# Designing a minibinder against a recombinase catalytic domain

A tyrosine, set between an isoleucine and a leucine on a beta strand, is the landmark of this site. The target is a resolvase/invertase-type recombinase catalytic domain-containing protein from a Pseudonocardiales bacterium, and the binder is a 63-residue miniprotein.

Target sequence: MTANVRPLAFGYLRLSATDPPDVTDQLIAALHAHAYREGLALADIYLDLLDPPVDHPDRSGFCTLMDTLRRYDTCTVLIPTPGHLSRQPDNYAARRTIIEAEAGARLLVIHPAAMSTEQADQ

Starting binder: MRRRYRFRIEPPRNAKGRWYYRLFVVDEDGRPVFGKASVRLYPSRAEAERRAERAVRRLRRRL

The two are predicted to dock like this:
């Protein structure tokens, strides 16, 4: 039943295990603030660690996010910067396509230009 | 037989007097598969702990 249009939002973060606690706090706060500004109901935040000790391509936070998105008619995925999907452009495009085309969700990037200001990782 | 999940709740974190939790689904080797963070901030560590335990119970039923 979707007559009352307040779209659900799900946050997704890729975190380093060594990030200071204030980085995580800032990212979580950014998701909440942006969801509020966009009139979205933030329902869950899914996390992946950038330094994963185990590769579980079918059981990651991204996969769990996708399973969740498939259960709803219309959802928004919130990420702080494009790097939270991937720092590799081809993989970013693939993950964006999976979210938008397979799940039918909207991807909302809070700071879409932030990746372009940090080319030093190449 | 389906792979079983285990759950690890981190001690709640305090951010300027407010508490939130992170929990992780882990595999049989104890390695994280994915995590969730609370979408709310709680006034006490004990409240965040209780909420994290509720979140694990709900997630366990779904997985």
């Amino acid at each position: 039943m979707t007559a009352n249009v307040r779209p659900l939002a799900f946050g997704y973060l890729r975190l380093s295990a060594t990030d200071p606690p204030d980085v995580t706090d800032q990212l979580i706060a950014a998701l909440h603030a942006h969801a509020y500004r966009e009139g979205l109901a933030l329902a869950d935040i899914y996390l992946d660690l950038l330094d994963p000790p185990v590769d579980h391509p079918d059981r990651s936070g991204f996969c769990t996010l996708m399973d969740t998105l498939r259960r709803y008619d219309t959802c928004t995925v919130l990420i702080p910067t494009p790097g939270h999907l991937s720092r590799q452009p081809d993989n970013y495009a693939a993950r964006r396509t999976i979210i938008e085309a397979e799940a039918g969700a909207r991807l909302l990037v809070i700071h879409p230009a932030a990746m372009s200001t940090e080319q030093a990782d190449q | 037989m389906r792979r079983r999940y285990r759950f690890r709740i981190e001690p709640p974190r305090n951010a300027k007097g407010r508490w939130y939790y992170r929990l992780f689904v882990v595999d049989e080797d104890g390695r994280p598969v994915f995590g969730k963070a609370s979408v709310r901030l709680y006034p006490s560590r004990a409240e965040a702990e209780r909420r994290a335990e509720r979140a694990v119970r709900r997630l366990r039923r779904r997985l």

All structures and binding outcomes here come from computer prediction, with nothing measured at the bench. Each step changes the incumbent, meaning the best design so far. Changes always refer to the binder.

## 1. R40K

Binder Arg40 sits in a loop and has no assignable contacts, because the starting design has no reliable pose. With lysine, the binder is predicted to bind about as strongly. This swap of positive residues leaves the pose unresolved, and the incumbent stays.

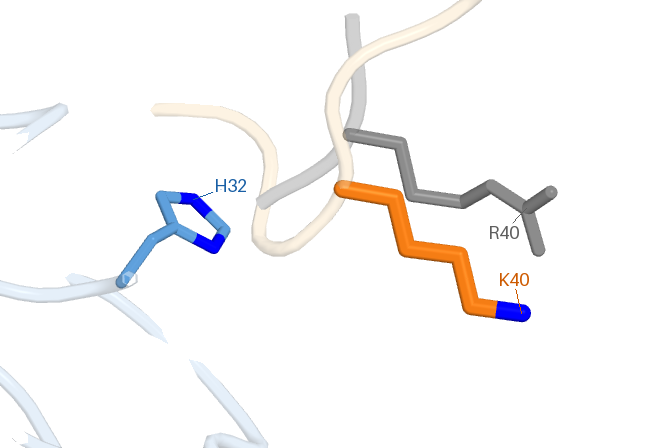
R40K near target His32, with the old side chain gray, the new one orange and target residues blue. Only one of the repeated predictions is pictured each time, with dashes for its possible hydrogen bonds; the text follows the consensus of the predictions, so the two can differ.

## 2. D27S

Binder Asp27 is another loop residue without known partners. Serine seems not to matter for predicted binding. Removing the negative charge does not settle the pose, so aspartate remains.

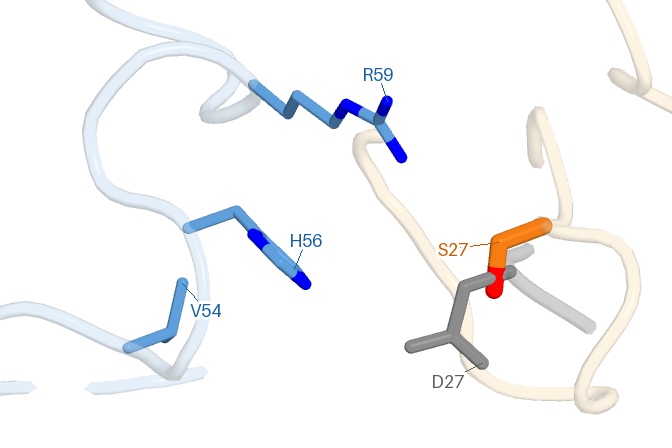
D27S with target Val54, His56 and Arg59.

## 3. R62W

Binder Arg62, near the end of the helix, also has no defined contacts. Tryptophan likely makes no difference to computed affinity. The large ring finds no dependable placement and is not kept.

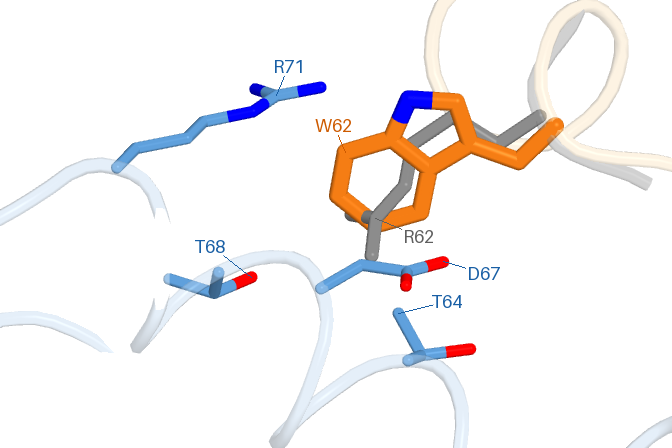
R62W near target Thr64, Asp67, Thr68 and Arg71, with the old binder overlaid on the new pose.

## 4. R13L + F24P + F34P

These binder residues lie on the second, third and fourth strands, still without established partners. Carrying all three changes, the binder is impaired in predicted binding, and the set is dropped. The pose remains uncertain. Proline lacks the backbone NH used in strand pairing and may disturb the sheet, but no single change can be blamed.

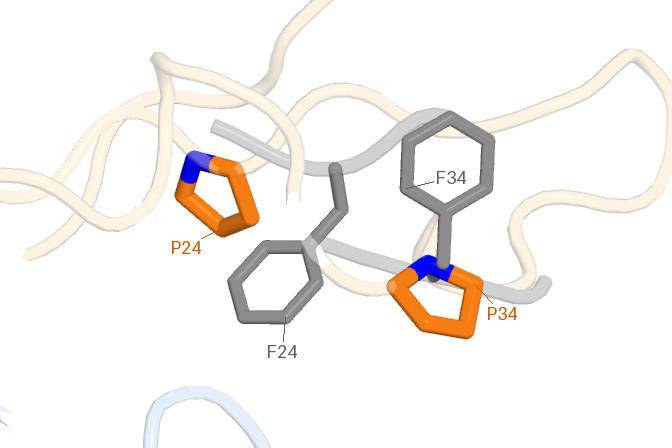
F34P and F24P, with the old binder overlaid on the new pose and no target residue near enough to draw.

## 5. A15K

Binder Ala15, on the second strand, has no contacts that can be trusted. With lysine, binding is expected to stay about the same. The longer side chain makes no consistent contact with the target, and alanine stays.

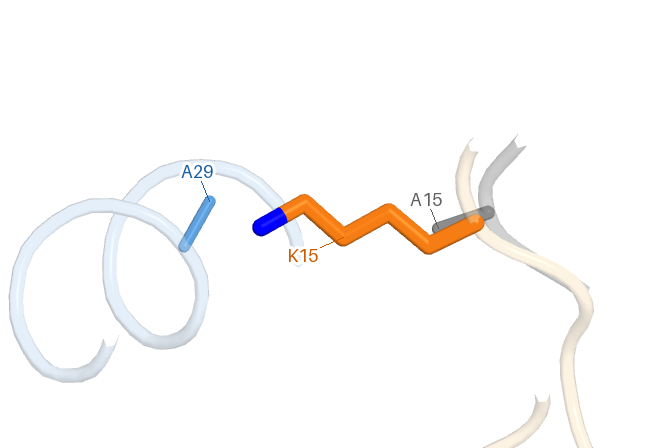
A15K near target Ala29, with the old binder overlaid on the new pose.

## 6. Y20W

Binder Tyr20 is on the third strand, its partners undefined. Tryptophan appears neutral for modelled binding. The complex is still unresolved, so this says little about which ring fits, and tyrosine is retained.

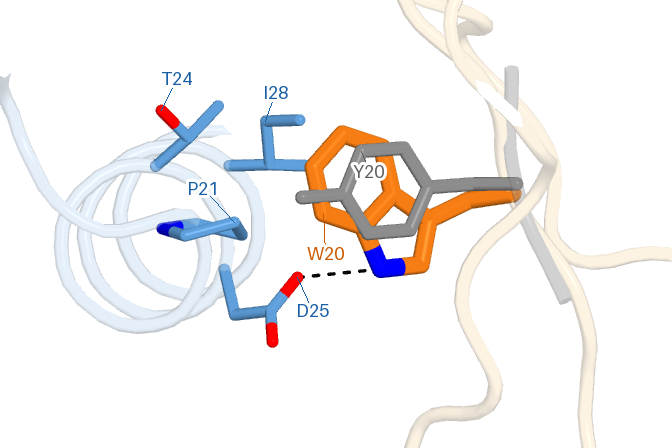
Y20W with target Pro21, Thr24, Asp25 and Ile28.

## 7. F24W

Binder Phe24, further along that strand, likewise lacks assigned contacts. Tryptophan brings a predicted affinity gain and becomes part of the incumbent. A pose now emerges, with Trp24 against target Leu15, Leu47 and Leu49. The broader ring probably covers this hydrophobic patch well enough to anchor the binder.

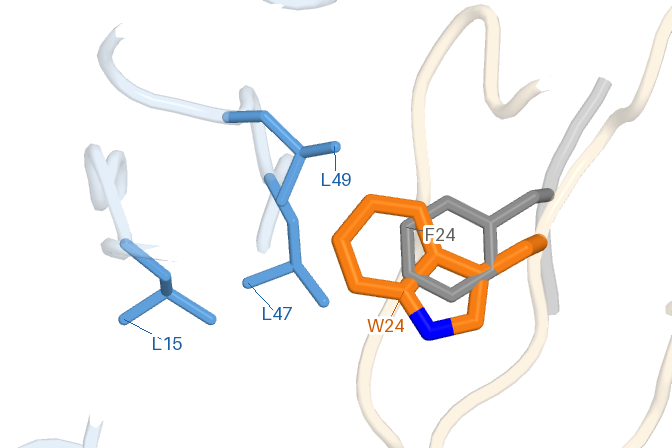
F24W with target Leu15, Leu47 and Leu49.

## 8. R31N

Binder Arg31, in a loop, rests against target Pro53 and Val54. With asparagine, the binder improves in predicted binding, and the change carries forward. Asn31 touches only Val54. Elsewhere, binder Arg13 gains a hydrogen bond to the backbone of target Pro21, and binder Trp24 reaches target Asp48. A shorter, neutral residue may let the binder settle more comfortably beside this nonpolar stretch.

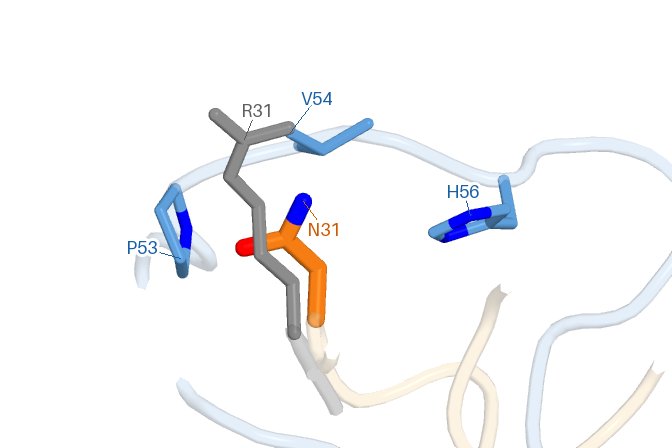
R31N with target Pro53, Val54 and His56.

## 9. F34Y

Binder Phe34, on the fourth strand, lies against target Ser60, Gly61 and Thr64. With tyrosine, the binder is predicted to bind much more strongly, making this the new incumbent.

The ring keeps the same neighbours. Binder Pro32 gains contact with target Pro53, while binder Arg13 loses its bond to target Pro21. A hydroxyl plausibly suits the polar serine and threonine, but no new hydrogen bond appears, and the contacts do not explain the size of the gain.

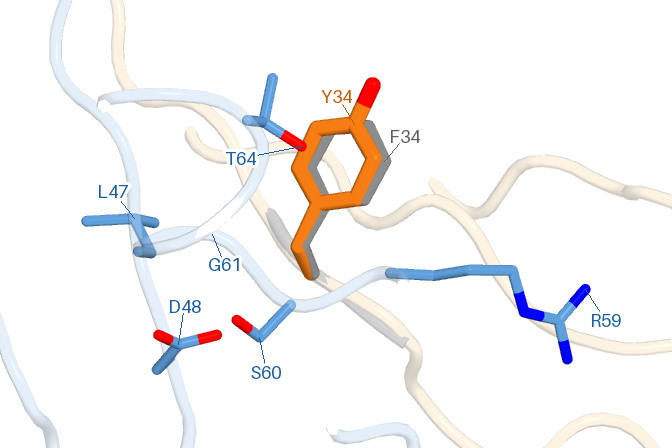
F34Y with target Leu47, Asp48, Arg59, Ser60, Gly61 and Thr64.

## 10. Y20F

Binder Tyr20 now hydrogen-bonds to target Asp25 and leans on both Asp25 and Ile28. Phenylalanine seems to hurt predicted binding, so tyrosine stays. The ring keeps its packing but loses the hydrogen bond, and new contacts from binder Arg22 and Ala37 to target Ile28 do not compensate. In this pose, the hydroxyl probably matters as a partner for the carboxylate.

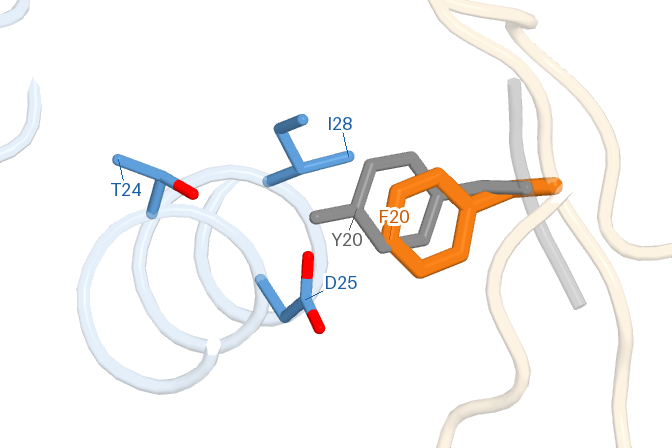
Y20F with target Thr24, Asp25 and Ile28.

## 11. L41A

Binder Leu41, in a loop, sits against target His32. Alanine registers as a computed affinity loss and is discarded. It makes no lasting contact, presumably being too short to reach the histidine ring. Binder Asp27 also leaves target His56, although binder Arg22 and Ala37 again pick up target Ile28.

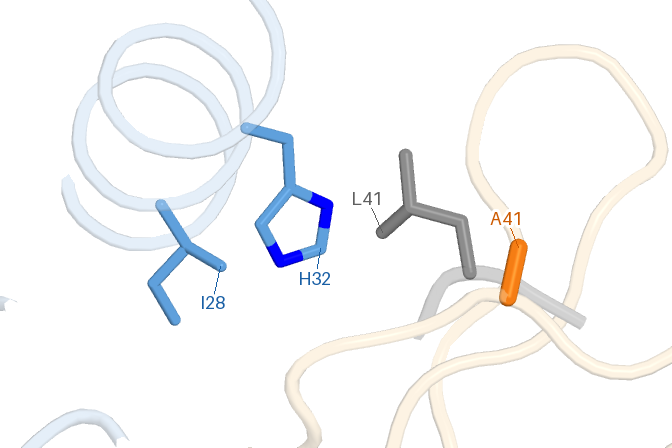
L41A with target Ile28 and His32.

## 12. Y34E

Binder Tyr34 covers target Ser60, Gly61 and Thr64. Carrying glutamate, the binder is severely impaired in predicted binding, and the incumbent stands. The pose changes, with Glu34 touching and hydrogen-bonding to target His56 instead. A flexible, charged side chain apparently cannot replace a flat ring over these small residues.

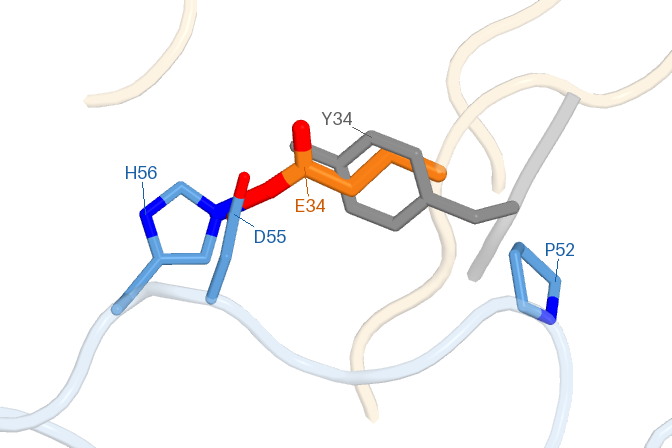
Y34E with target Pro52, Asp55 and His56, with the old binder overlaid on the new pose.

## 13. P32M

Binder Pro32, in the loop before the fourth strand, contacts target Leu49 and Pro53. With methionine, the binder is expected to bind much less strongly, so proline stays.

Met32 keeps Leu49 but loses Pro53. Binder Tyr5 loses its hydrogen bond and packing with target Arg59, which binder Tyr34 now touches, and binder Asp27 leaves target His56. These scattered losses suggest that the surrounding interface shifts.

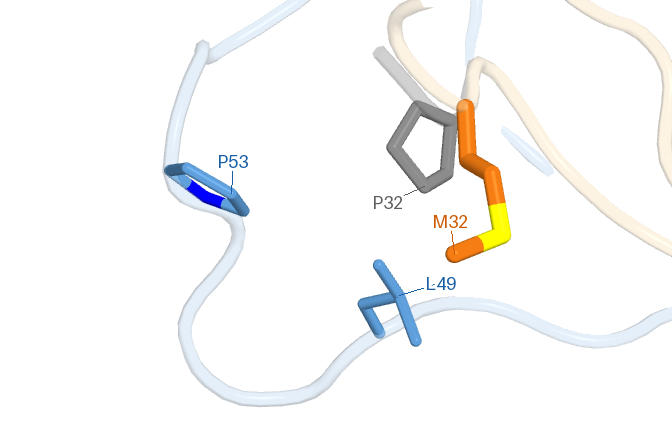
P32M with target Leu49 and Pro53.

## 14. P32V

Binder Pro32 again starts against target Leu49 and Pro53. Valine appears to weaken predicted binding, though less than methionine, and is not adopted. It too retains only Leu49, and binder Asp27 loses target His56. Hydrophobicity alone seems insufficient, and proline's ring may help shape the loop.

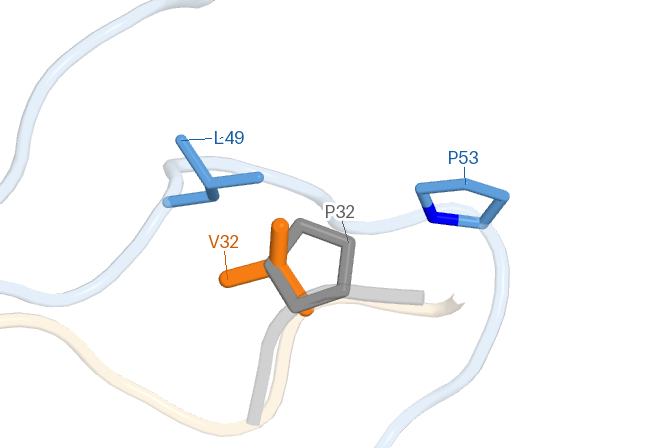
P32V with target Leu49 and Pro53.

## 15. N14M + K36H + V39P

On the binder's second strand, Asn14 grazes target Asp25. On the fourth, Lys36 contacts target Asp44 and Tyr46, forming a salt bridge with the aspartate. Binder Val39, in a loop, touches target Leu42, Ala43 and Asp44, and its backbone hydrogen-bonds to target His32. Together, the changes give a predicted affinity gain, and all three join the incumbent.

Met14 still only brushes Asp25. His36 keeps both neighbours and trades the salt bridge for a hydrogen bond. Pro39 retains the packing without the backbone bond, and binder Lys16 gains target Ala29. Histidine may sit well against the tyrosine, and proline may stiffen the loop, but the credit cannot be divided.

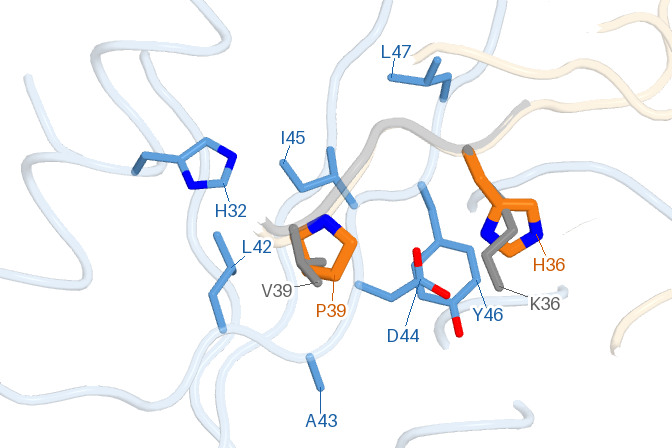
V39P and K36H with target His32 and the stretch from Leu42 to Leu47.

## 16. G35Y + S38E + L41F

Binder Gly35, on the fourth strand, pairs backbone to backbone with target Leu47. In the following loop, binder Ser38 has a backbone hydrogen bond with target His32, which binder Leu41 also touches. Carrying these changes, the binder is far weaker in predicted binding, and the set is rejected. No reliable pose survives. Tyrosine in place of glycine could crowd the strand pairing, though either loop change may contribute.

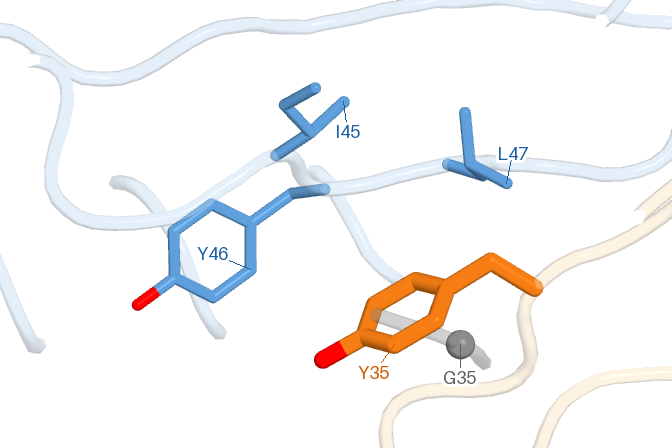
G35Y with target Ile45, Tyr46 and Leu47.

## 17. K16R + P32Y + R40L

Among these binder loop residues, Lys16 touches target Ala29, Pro32 meets target Leu49 and Pro53, and Arg40 skims target His32. With all three changed, the binder is predicted to bind about as strongly, and the incumbent stays.

Arg16 and Leu40 behave like their predecessors, while Tyr32 keeps only Leu49. Binder Arg13 gains target Asp25, and binder Asp27 loses target His56. Losing the proline is therefore not always costly. Tyrosine may be a better substitute, or the accompanying changes may offset a loss.

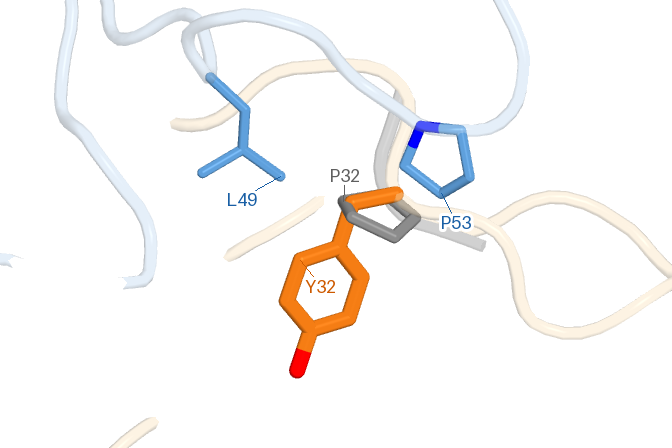
P32Y with target Leu49 and Pro53.

## 18. A15G + H36Q + A37E

Binder Ala15 touches target Asp25. Binder His36 hydrogen-bonds to target Asp44 and lies against it and Tyr46. Binder Ala37 pairs with the backbone of target Ile45 and nestles against Ile45 and Leu47. The combination seems to hurt predicted binding badly and is dropped. The pose becomes uncertain again. Glutamate would put a charge against hydrophobic residues, a plausible cause, but the other changes are not tested separately.

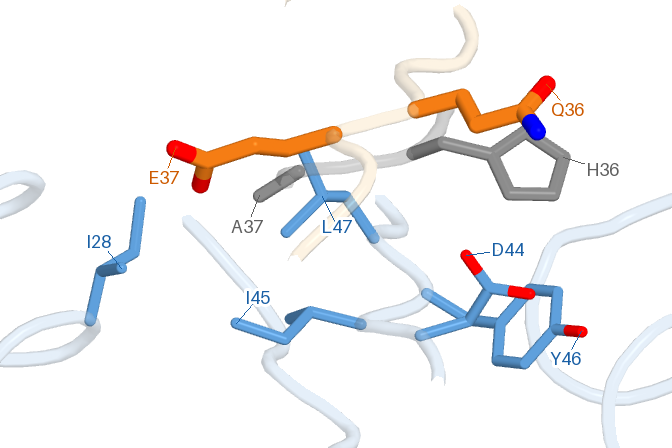
A37E and H36Q with target Ile28, Asp44, Ile45, Tyr46 and Leu47.

## What this target wants

The overall best design comes from step 15 and carries N14M + F24W + R31N + F34Y + K36H + V39P. It is predicted to bind far better than the start, with a confidently modelled interface.

Final binder: MRRRYRFRIEPPRMAKGRWYYRLWVVDEDGNPVYGHASPRLYPSRAEAERRAERAVRRLRRRL

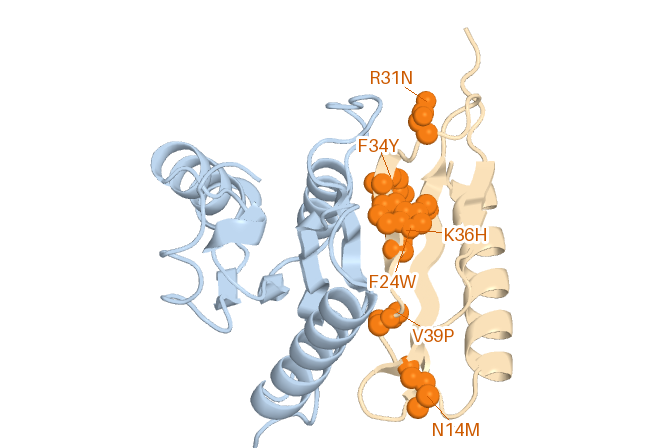
The final complex, with the target pale blue, the binder pale orange and side chains that differ from the start as orange spheres.

The predictions favor a binder strand paired with the target's backbone at Ile45 and Leu47. Small residues, binder Gly35 and Ala37, make that pairing, with His36 between them facing target Asp44 and Tyr46.

Aromatic binder residues carry much of the surrounding interface: a broad Trp24 on target Leu47 and Leu49, Tyr34 over target Arg59, Ser60, Gly61 and Thr64, and Tyr20 offering its hydroxyl to target Asp25, which also forms a salt bridge with binder Arg13. In the binder's loops, the models prefer asparagine to arginine at 31, proline to methionine or valine at 32, and leucine's reach toward target His32 at 41.

The predictions argue against glutamate at binder position 34, removing the hydroxyl at 20, and shortening 41. On the weaker evidence of combined changes, they also discourage prolines within the binder's strands, bulk at 35 and charge at 37.